User: The target is a PqqD family protein from a Clostridiaceae bacterium.

Target sequence: MKVCGNYIMRKIAGTNVIIPVEDSVVDLDGVIAVNNTAAFLFGKLMEETTFDELVDSLISEYDVTEEEARQDVQAFISILKEQKMLEE

Starting antibody Fv, numbered sequentially along each chain: VH: EVKLVESGGGLVQPGGSRKLSCAASGFTFSDYGMAWVRQAPGKGPEWVAFIRYDGSNKYYADTVTGRFTISRENAKNTLYLEMSSLRSEDTAMYYCARYPNRKDNNPEDYYWGQGTSVTVSS VL: DVVMTQTPLSLPVSLGDQASISCRSSQSHPMMKILSPLHWYLQKPGQSPKLLIYKTSNRASGVPDRFSGSGSGTDFTLKISRVEAEDLGVYFCSQTFMYYMTFGGGTKLEIK

The predicted pose of the binder on its target:
Amino acid sequence: MKVCGNYIMRKIAGTNVIIPVEDSVVDLDGVIAVNNTAAFLFGKLMEETTFDELVDSLISEYDVTEEEARQDVQAFISILKEQKMLEE
Amino acid sequence: EVKLVESGGGLVQPGGSRKLSCAASGFTFSDYGMAWVRQAPGKGPEWVAFIRYDGSNKYYADTVTGRFTISRENAKNTLYLEMSSLRSEDTAMYYCARYPNRKDNNPEDYYWGQGTSVTVSS
Amino acid sequence: DVVMTQTPLSLPVSLGDQASISCRSSQSHPMMKILSPLHWYLQKPGQSPKLLIYKTSNRASGVPDRFSGSGSGTDFTLKISRVEAEDLGVYFCSQTFMYYMTFGGGTKLEIK
């Protein structure tokens, strides 16, 4: 799985902001405000990866349980699917 | 004067097919992304599909994915929607919509045609 | 799915009244918030929707100054200071992110 399109990530006023760029986001305004966990997962999803790899990465980077990491990854993947931002 | 004129609607049986057309005039068609938006009786509009100004990228609502195909012929200033496997819930007024020009991204560039009615009934 | 909720669904008025219409977009999760411009459309009977307000508060060309928009985040309001007969119809809020448009269910402004 991998995100659809091209994005840049900036930290603006302490907030992580994902900005759609390039031709894949034509004629539209809009930005995405994300927390640190979502910014980390989004960065991994810029390249092809799996659900389990995302979970392992989150456990390695943060002090969270496997159950907490699975919930966060599942929630984030569901949001990306709803916004049509995910290639599966 | 900007004009978008939809055609090809009508009555169709469930499981049937229909091809809608939208003739554009009064602007440089190839500068603009285009969409189909539908509105069922008594309901709010629902975005159906989008096609990039050059035809390179296409996006669909989940409700129509695999059944509808958006396309354009820039040489003819025409947008299309091919609909297959039609269901009663596809009954709506279908509008051709112009998105803002990507160069300036001005929301006032949004423009809707008058629509063509599709009724899916047995 | 992001849902746009308009209130009220029907707004009966007398000509010359002030009218106020609310639009709220759902927040799906604190991990991720879509920050998209909000637009308002007016659909008169037998017509297609026409852009009225763009980017929350900017009036489209030809729109009278009795229309004003406000709001931020998830909560937005359209106000009409003195309703005229030409203002009657159904009002929709809309947000667009990338190519995906979402719309409210509409608010019918009608004579009581």

All structures and binding outcomes here are computed predictions, not measurements.

What does heavy-chain R52->Y + heavy-chain P107->D + light-chain H29->N + light-chain L35->F do?

Model: R52 salt-bridges target D23 and touches V26, while P107 has no steady contact. H29 meets target I79, and L35 lies against target V31 and A33.

The result ranks better and becomes the working design. In a shifted pose, Y52 hydrogen-bonds to target D23 and covers V25 and V26, while the other edited positions gain no contacts. Tyrosine plausibly suits this partly acidic, partly greasy loop, though its effect is not isolated.

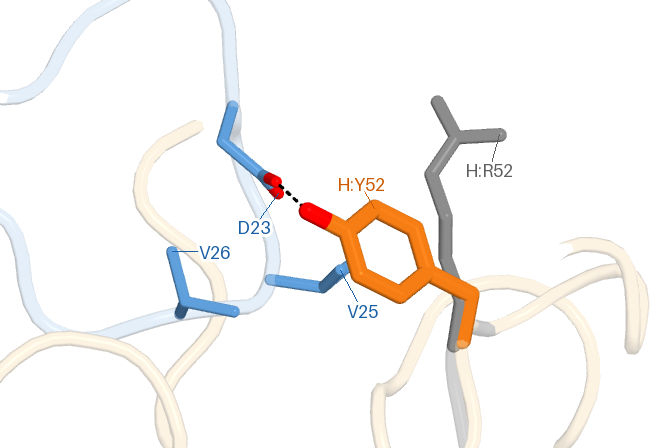
Heavy-chain R52->Y beside target D23, V25 and V26, with the old binder overlaid on the new pose (old side chain gray, new orange, target blue). Here and below, any dashes link polar atoms that lie close in one sampled model; the discussion ignores those that don't recur across predictions.

User: What about heavy-chain R102->K + light-chain Y99->F?

Model: R102 bonds backbone to backbone with target S24 and touches L28. Y99 touches target C4 and hydrogen-bonds to the backbone of K84.

Computed binding goes down. K102 salt-bridges target D27, but both hydrogen bonds disappear, as does one from heavy-chain Y110 to D27. Either edit could be responsible.

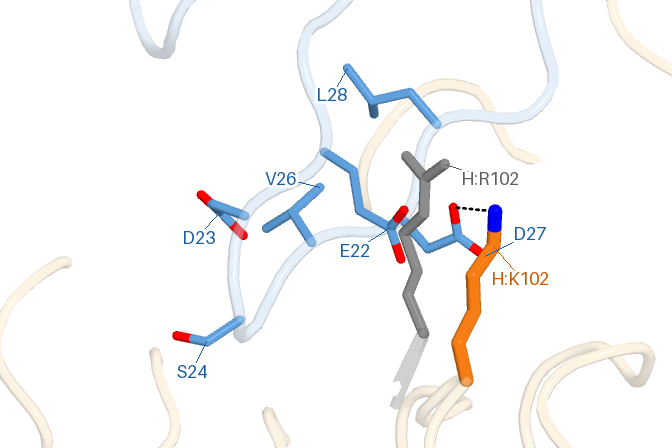
Heavy-chain R102->K near target S24, D27 and L28.

User: And light-chain S36->A + light-chain Y99->F?

Model: S36 only grazes target G30, and Y99 contacts target C4 and K84.

The modelled interaction gets stronger, so both edits join the working design. A36 still grazes G30, F99 rests against K84, and heavy-chain R102 gains a salt bridge to target D27. Since F99 is tolerated here, K102 seems the likelier cause of the previous drop.

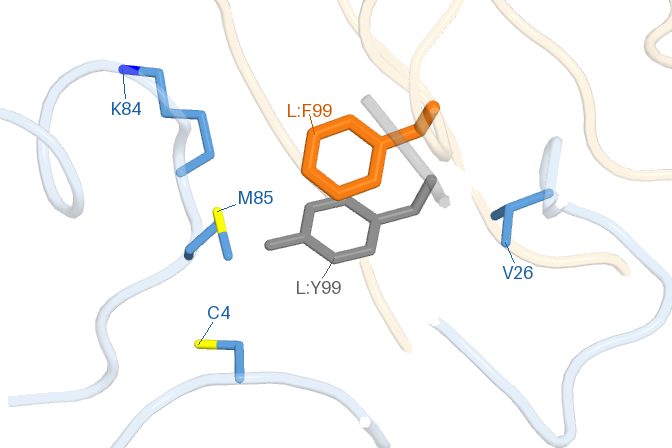
Light-chain Y99->F with target C4, V26, K84 and M85.

User: How does light-chain N29->W + light-chain I34->D fare?

Model: N29 and I34 touch I79 and Q83, respectively, on a target helix. This design ranks far worse and has no reliable pose. Extra bulk or charge beside the helix may be unwelcome, but no contacts can confirm that.

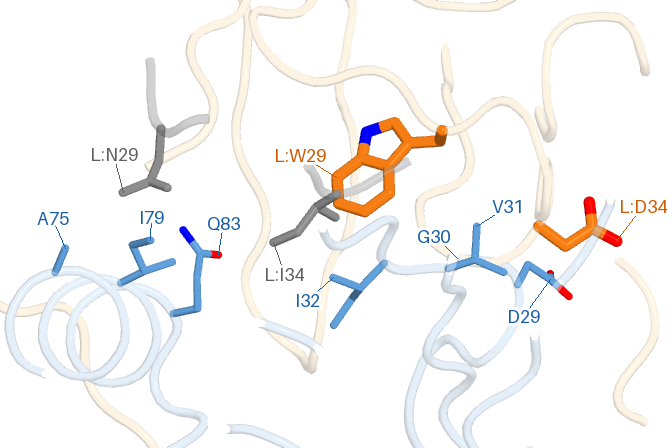
Light-chain N29->W + light-chain I34->D overlaid on the earlier pose, near target I79 and Q83.

User: What happens with light-chain P30->D + M32->V + F97->M + M98->N, all on that chain?

Model: P30 skims target N35. M32 nestles among target I32, V34, I79 and L80, F97 covers target P20 and G30 through I32, and M98 touches target P20, V26 and L28.

Computed binding goes down sharply. V32 reaches only target F76 and I79, and N98 keeps just a backbone bond to target D27, although M97 preserves its predecessor's contacts. Lost hydrophobic packing is the likely cost.

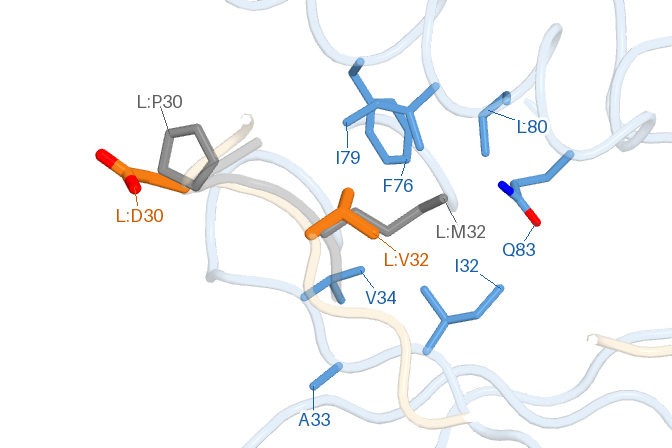
Light-chain M32->V + light-chain P30->D near target I32, V34, F76 and I79.

User: And heavy-chain F50->Y + heavy-chain Y52->F?

Model: Both old rings touch target V26, and Y52 also engages target D23 and V25. The pair is predicted to weaken binding greatly. F52 retains only V26, which Y50 scarcely reaches. Removing the hydroxyl that bonds to D23 may hurt, as may adding one beside a valine.

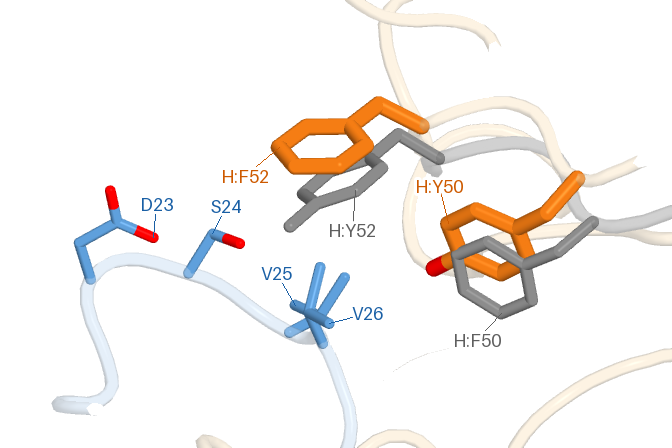
Heavy-chain F50->Y + heavy-chain Y52->F beside target D23 through V26.

User: What comes of heavy-chain R102->W + heavy-chain K103->Y?

Model: R102 salt-bridges target D27 and D29, and both old residues contact target S24. The modelled interaction gets much weaker. The pose shifts and neither aromatic finds a steady partner, suggesting that this acidic loop favors positive charge.

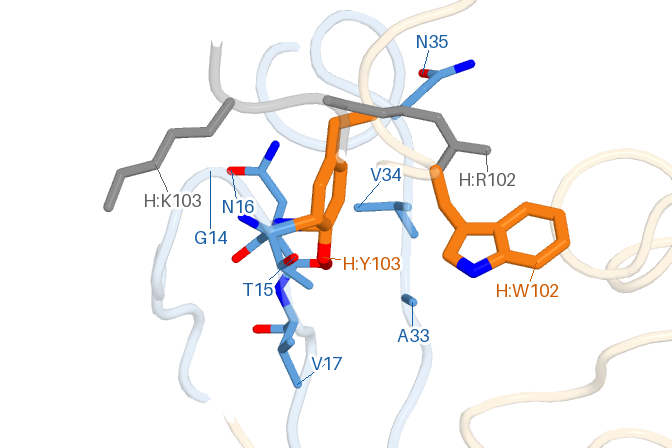
Heavy-chain R102->W + heavy-chain K103->Y, with the old binder overlaid on the new pose, near target G14 through V17 and A33 through N35.

User: How about heavy-chain Y53->I + light-chain F97->V?

Model: Y53 leans on target V25, and F97 spans target P20 and G30 through I32. The design ranks far worse. I53 hardly reaches V25 and V97 has no steady contact, so these smaller, branched side chains probably cannot fill the space the rings occupy.

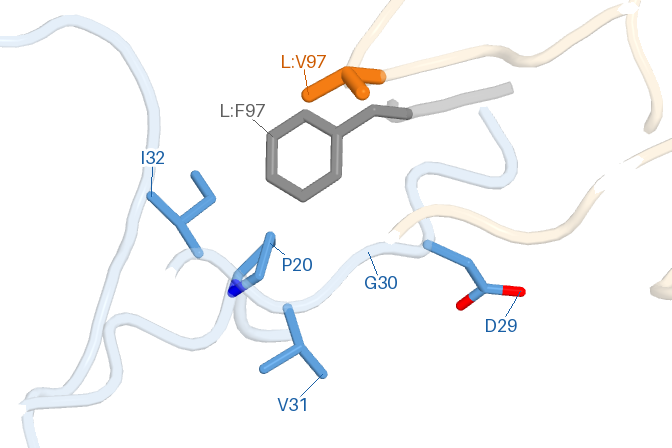
Light-chain F97->V with target P20, G30, V31 and I32.

User: What about heavy-chain R102->Y + light-chain P30->H + light-chain K33->F + light-chain P37->H?

Model: R102 pairs with target D27 and D29, P30 skims target N35, K33 bonds to the backbone of target A33, and P37 touches D29.

Computed binding goes down steeply, and the antibody cannot be placed with confidence. Losing the arginine's charge may contribute, but the cause is unresolved.

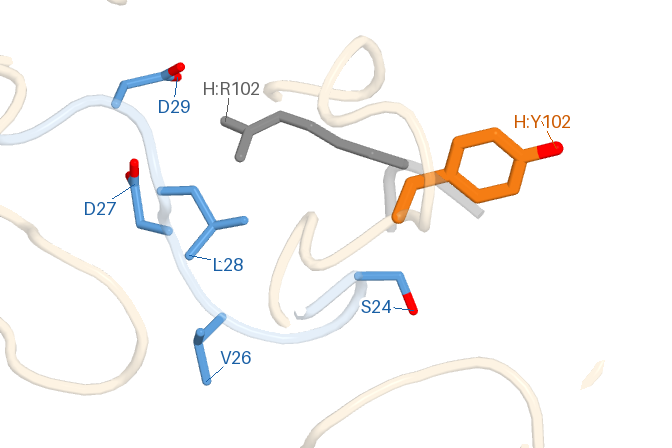
Heavy-chain R102->Y overlaid on the earlier pose, beside target S24, D27 and D29.

User: And heavy-chain D31->S + heavy-chain P100->G?

Model: Both old residues brush target V25, and P100 also brushes target S24. This ranks worse. The replacements remain marginal contacts, but heavy-chain R102 and Y110 lose their hydrogen bonds to target S24 and D27. Proline may hold CDR-H3 in a shape that glycine loosens.

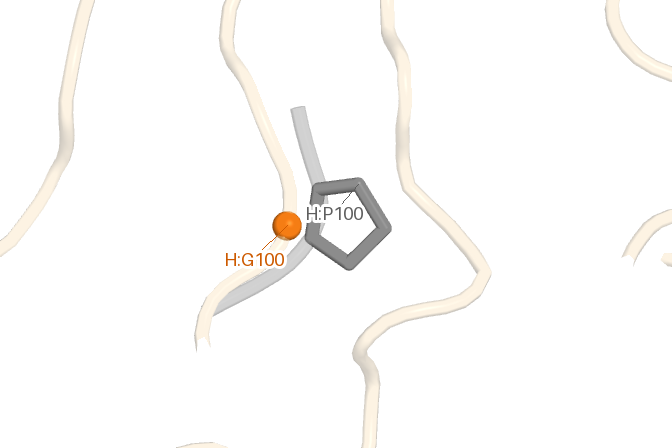
Heavy-chain P100->G, with no target residue close enough to draw.

User: What does heavy-chain Y52->V + heavy-chain N101->G + heavy-chain Y110->D + light-chain F99->L do?

Model: Y52 and Y110 hydrogen-bond to target D23 and D27, respectively. N101 grazes target S24, and F99 rests on target K84.

These edits are predicted to weaken binding substantially. V52 touches only target V25, L99 moves to target V25 and V26, and G101 and D110 lack steady contacts. Losing both tyrosines' bonds probably matters, and target D27 may repel the new aspartate.

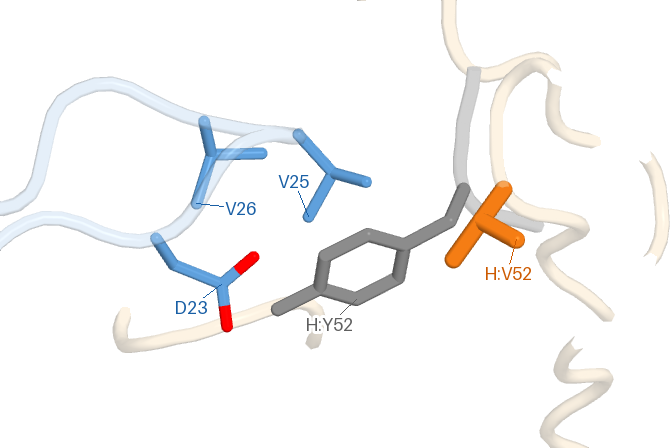
Heavy-chain Y52->V beside target D23, V25 and V26.

User: How does heavy-chain R102->K + heavy-chain K103->R + light-chain M32->F + light-chain M98->R compare?

Model: R102 pairs with target D27 and D29, and K103 touches target S24. M32 sits among target I32, V34, I79 and L80, and M98 against target P20, V26 and L28.

Computed binding stays about level, and the working design is unchanged. K102 touches target S24 and V26 without salt bridges, and R103 has no steady partner. F32 contacts target I32, I79, Q83 and M85, while R98 bonds to the backbone of Q83. These new contacts may offset the losses.

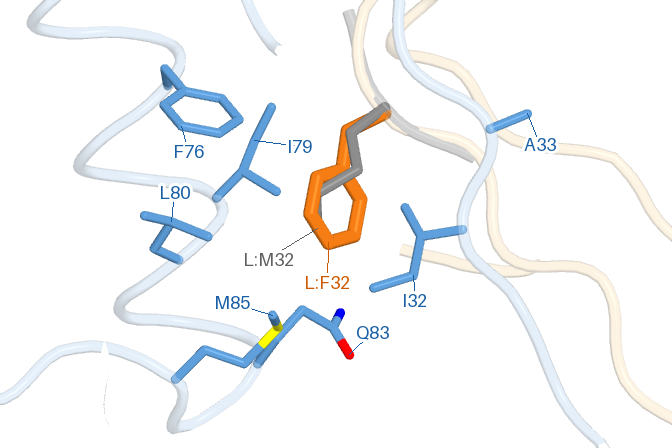
Light-chain M32->F among target I32, I79, Q83 and M85.

User: And the light-chain set M31->H + F35->R + K55->S + F99->Y?

Model: M31 lies against target T37, A38 and F76, F35 against target A33, and F99 against target K84. K55 salt-bridges target D29.

The modelled interaction gets far weaker, with no dependable pose to inspect. Putting polar groups at hydrophobic contacts and removing a salt bridge are possible causes.

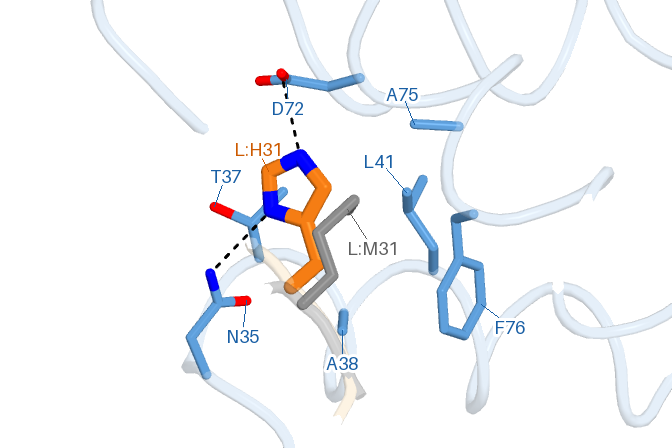
Light-chain M31->H near target T37, A38, D72 and F76.

User: What about heavy-chain R102->K + heavy-chain K103->I?

Model: Both old residues contact target S24, and R102 bridges target D27 and D29. The design ranks worse. I103 still touches S24, but K102 pairs only with D29. Arginine's broader charged group probably spans the two acids more easily.

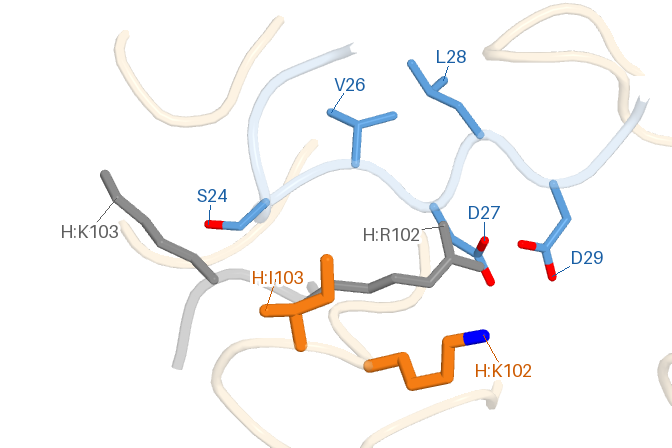
Heavy-chain R102->K + heavy-chain K103->I with target S24, D27 and D29.

User: What happens with heavy-chain Y110->R + light-chain M31->D?

Model: Y110 hydrogen-bonds to target D27. M31 bonds to the backbone of target N35 and touches T37, A38 and F76.

Computed binding goes down a long way. The pose shifts, R110 finds no steady contact, and D31 engages only N35. Aspartate likely suits the methionine's hydrophobic site poorly, and positive charge apparently does not replace the tyrosine's bond.

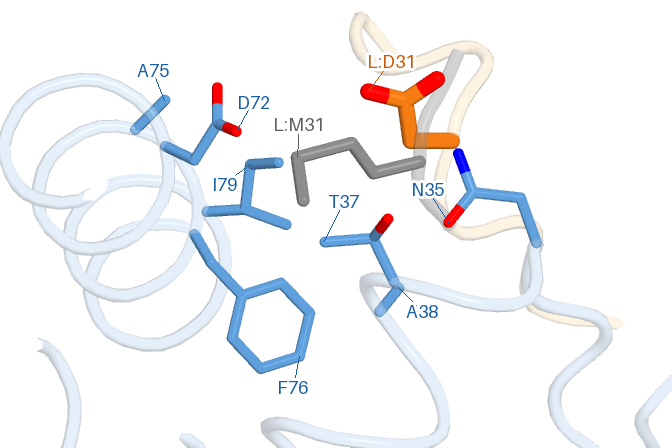
Light-chain M31->D near target N35, A38, D72 and F76.

User: And heavy-chain Y110->N + light-chain M98->Y?

Model: Both old residues hydrogen-bond to target D27, M98 through its backbone while also touching target P20, V26 and L28. The pair is predicted to weaken binding greatly. N110 loses steady contact and Y98 keeps only L28. Asparagine may be too short, and tyrosine too rigid for the methionine's niche.

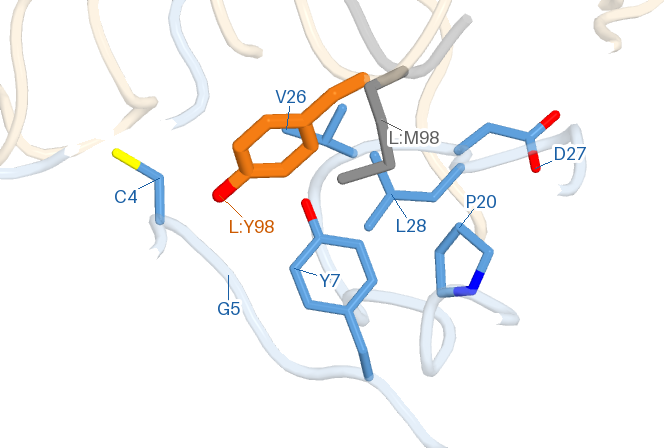
Light-chain M98->Y beside target P20, V26, D27 and L28.

User: How about heavy-chain F50->L + heavy-chain Y99->L + heavy-chain N101->M + light-chain K33->I?

Model: F50 touches target V26, Y99 and N101 graze target V25 and S24, and K33 pairs with the backbone of target A33.

This ranks far worse. L50 loses V26, while the other edited positions keep their contacts. Nearby, heavy-chain Y52 and Y53 lose target D23 and V25, so F50 may help seat CDR-H2, though the edits cannot be separated.

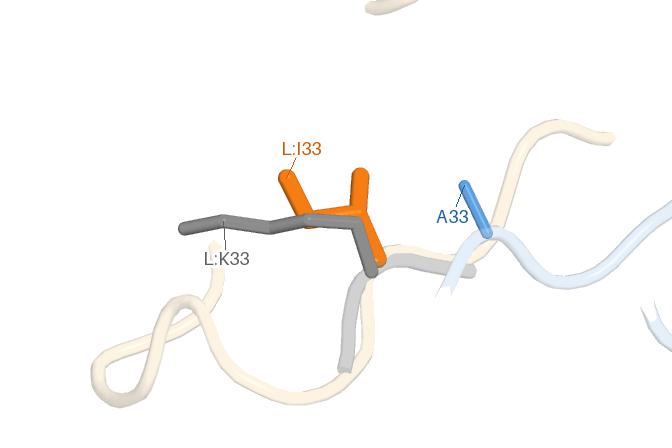
Light-chain K33->I beside target A33.

User: Which design is best overall?

Model: The working design, which ranks far better than the start and has a confidently predicted interface. It carries heavy-chain R52->Y + P107->D and light-chain H29->N + L35->F + S36->A + Y99->F.

Its sequence is: VH: EVKLVESGGGLVQPGGSRKLSCAASGFTFSDYGMAWVRQAPGKGPEWVAFIYYDGSNKYYADTVTGRFTISRENAKNTLYLEMSSLRSEDTAMYYCARYPNRKDNNDEDYYWGQGTSVTVSS VL: DVVMTQTPLSLPVSLGDQASISCRSSQSNPMMKIFAPLHWYLQKPGQSPKLLIYKTSNRASGVPDRFSGSGSGTDFTLKISRVEAEDLGVYFCSQTFMFYMTFGGGTKLEIK

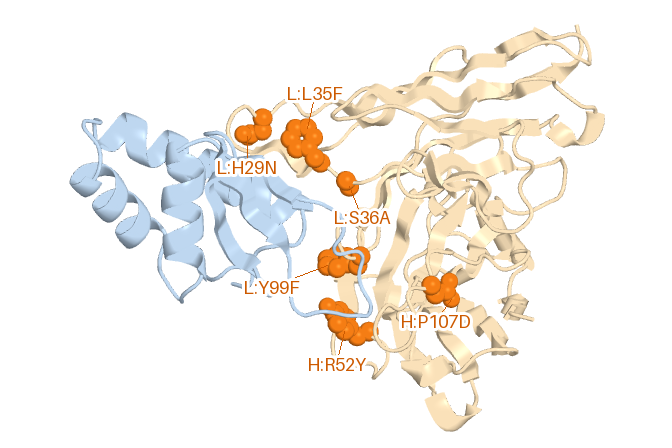
The whole final complex, with the target pale blue, the binder pale orange and side chains that differ from the start as orange spheres.

User: What does this target want from a binder?

Model: Along the target's D23 to D29 loop, the predictions favor heavy-chain tyrosines at 52 and 110 to hydrogen-bond to aspartates, arginine at 102 to span D27 and D29, and rings at 50 and 53 against the valines. Light-chain K55 adds a salt bridge to D29.

On the light chain, they favor backbone pairing of 31, 33 and 35 with target N35, A33 and V31, plus sizeable hydrophobic side chains at 31, 32, 97 and 98. Arginine at 98 is tolerated in one combination that includes phenylalanine at 32.

Because the edits come in groups, these preferences are inferences. The predictions generally disfavor shrinking the hydrophobic anchors, placing acids at light-chain 31 or 34, removing the bonding tyrosines, putting glycine at heavy-chain 100, or swapping heavy-chain R102 for an aromatic.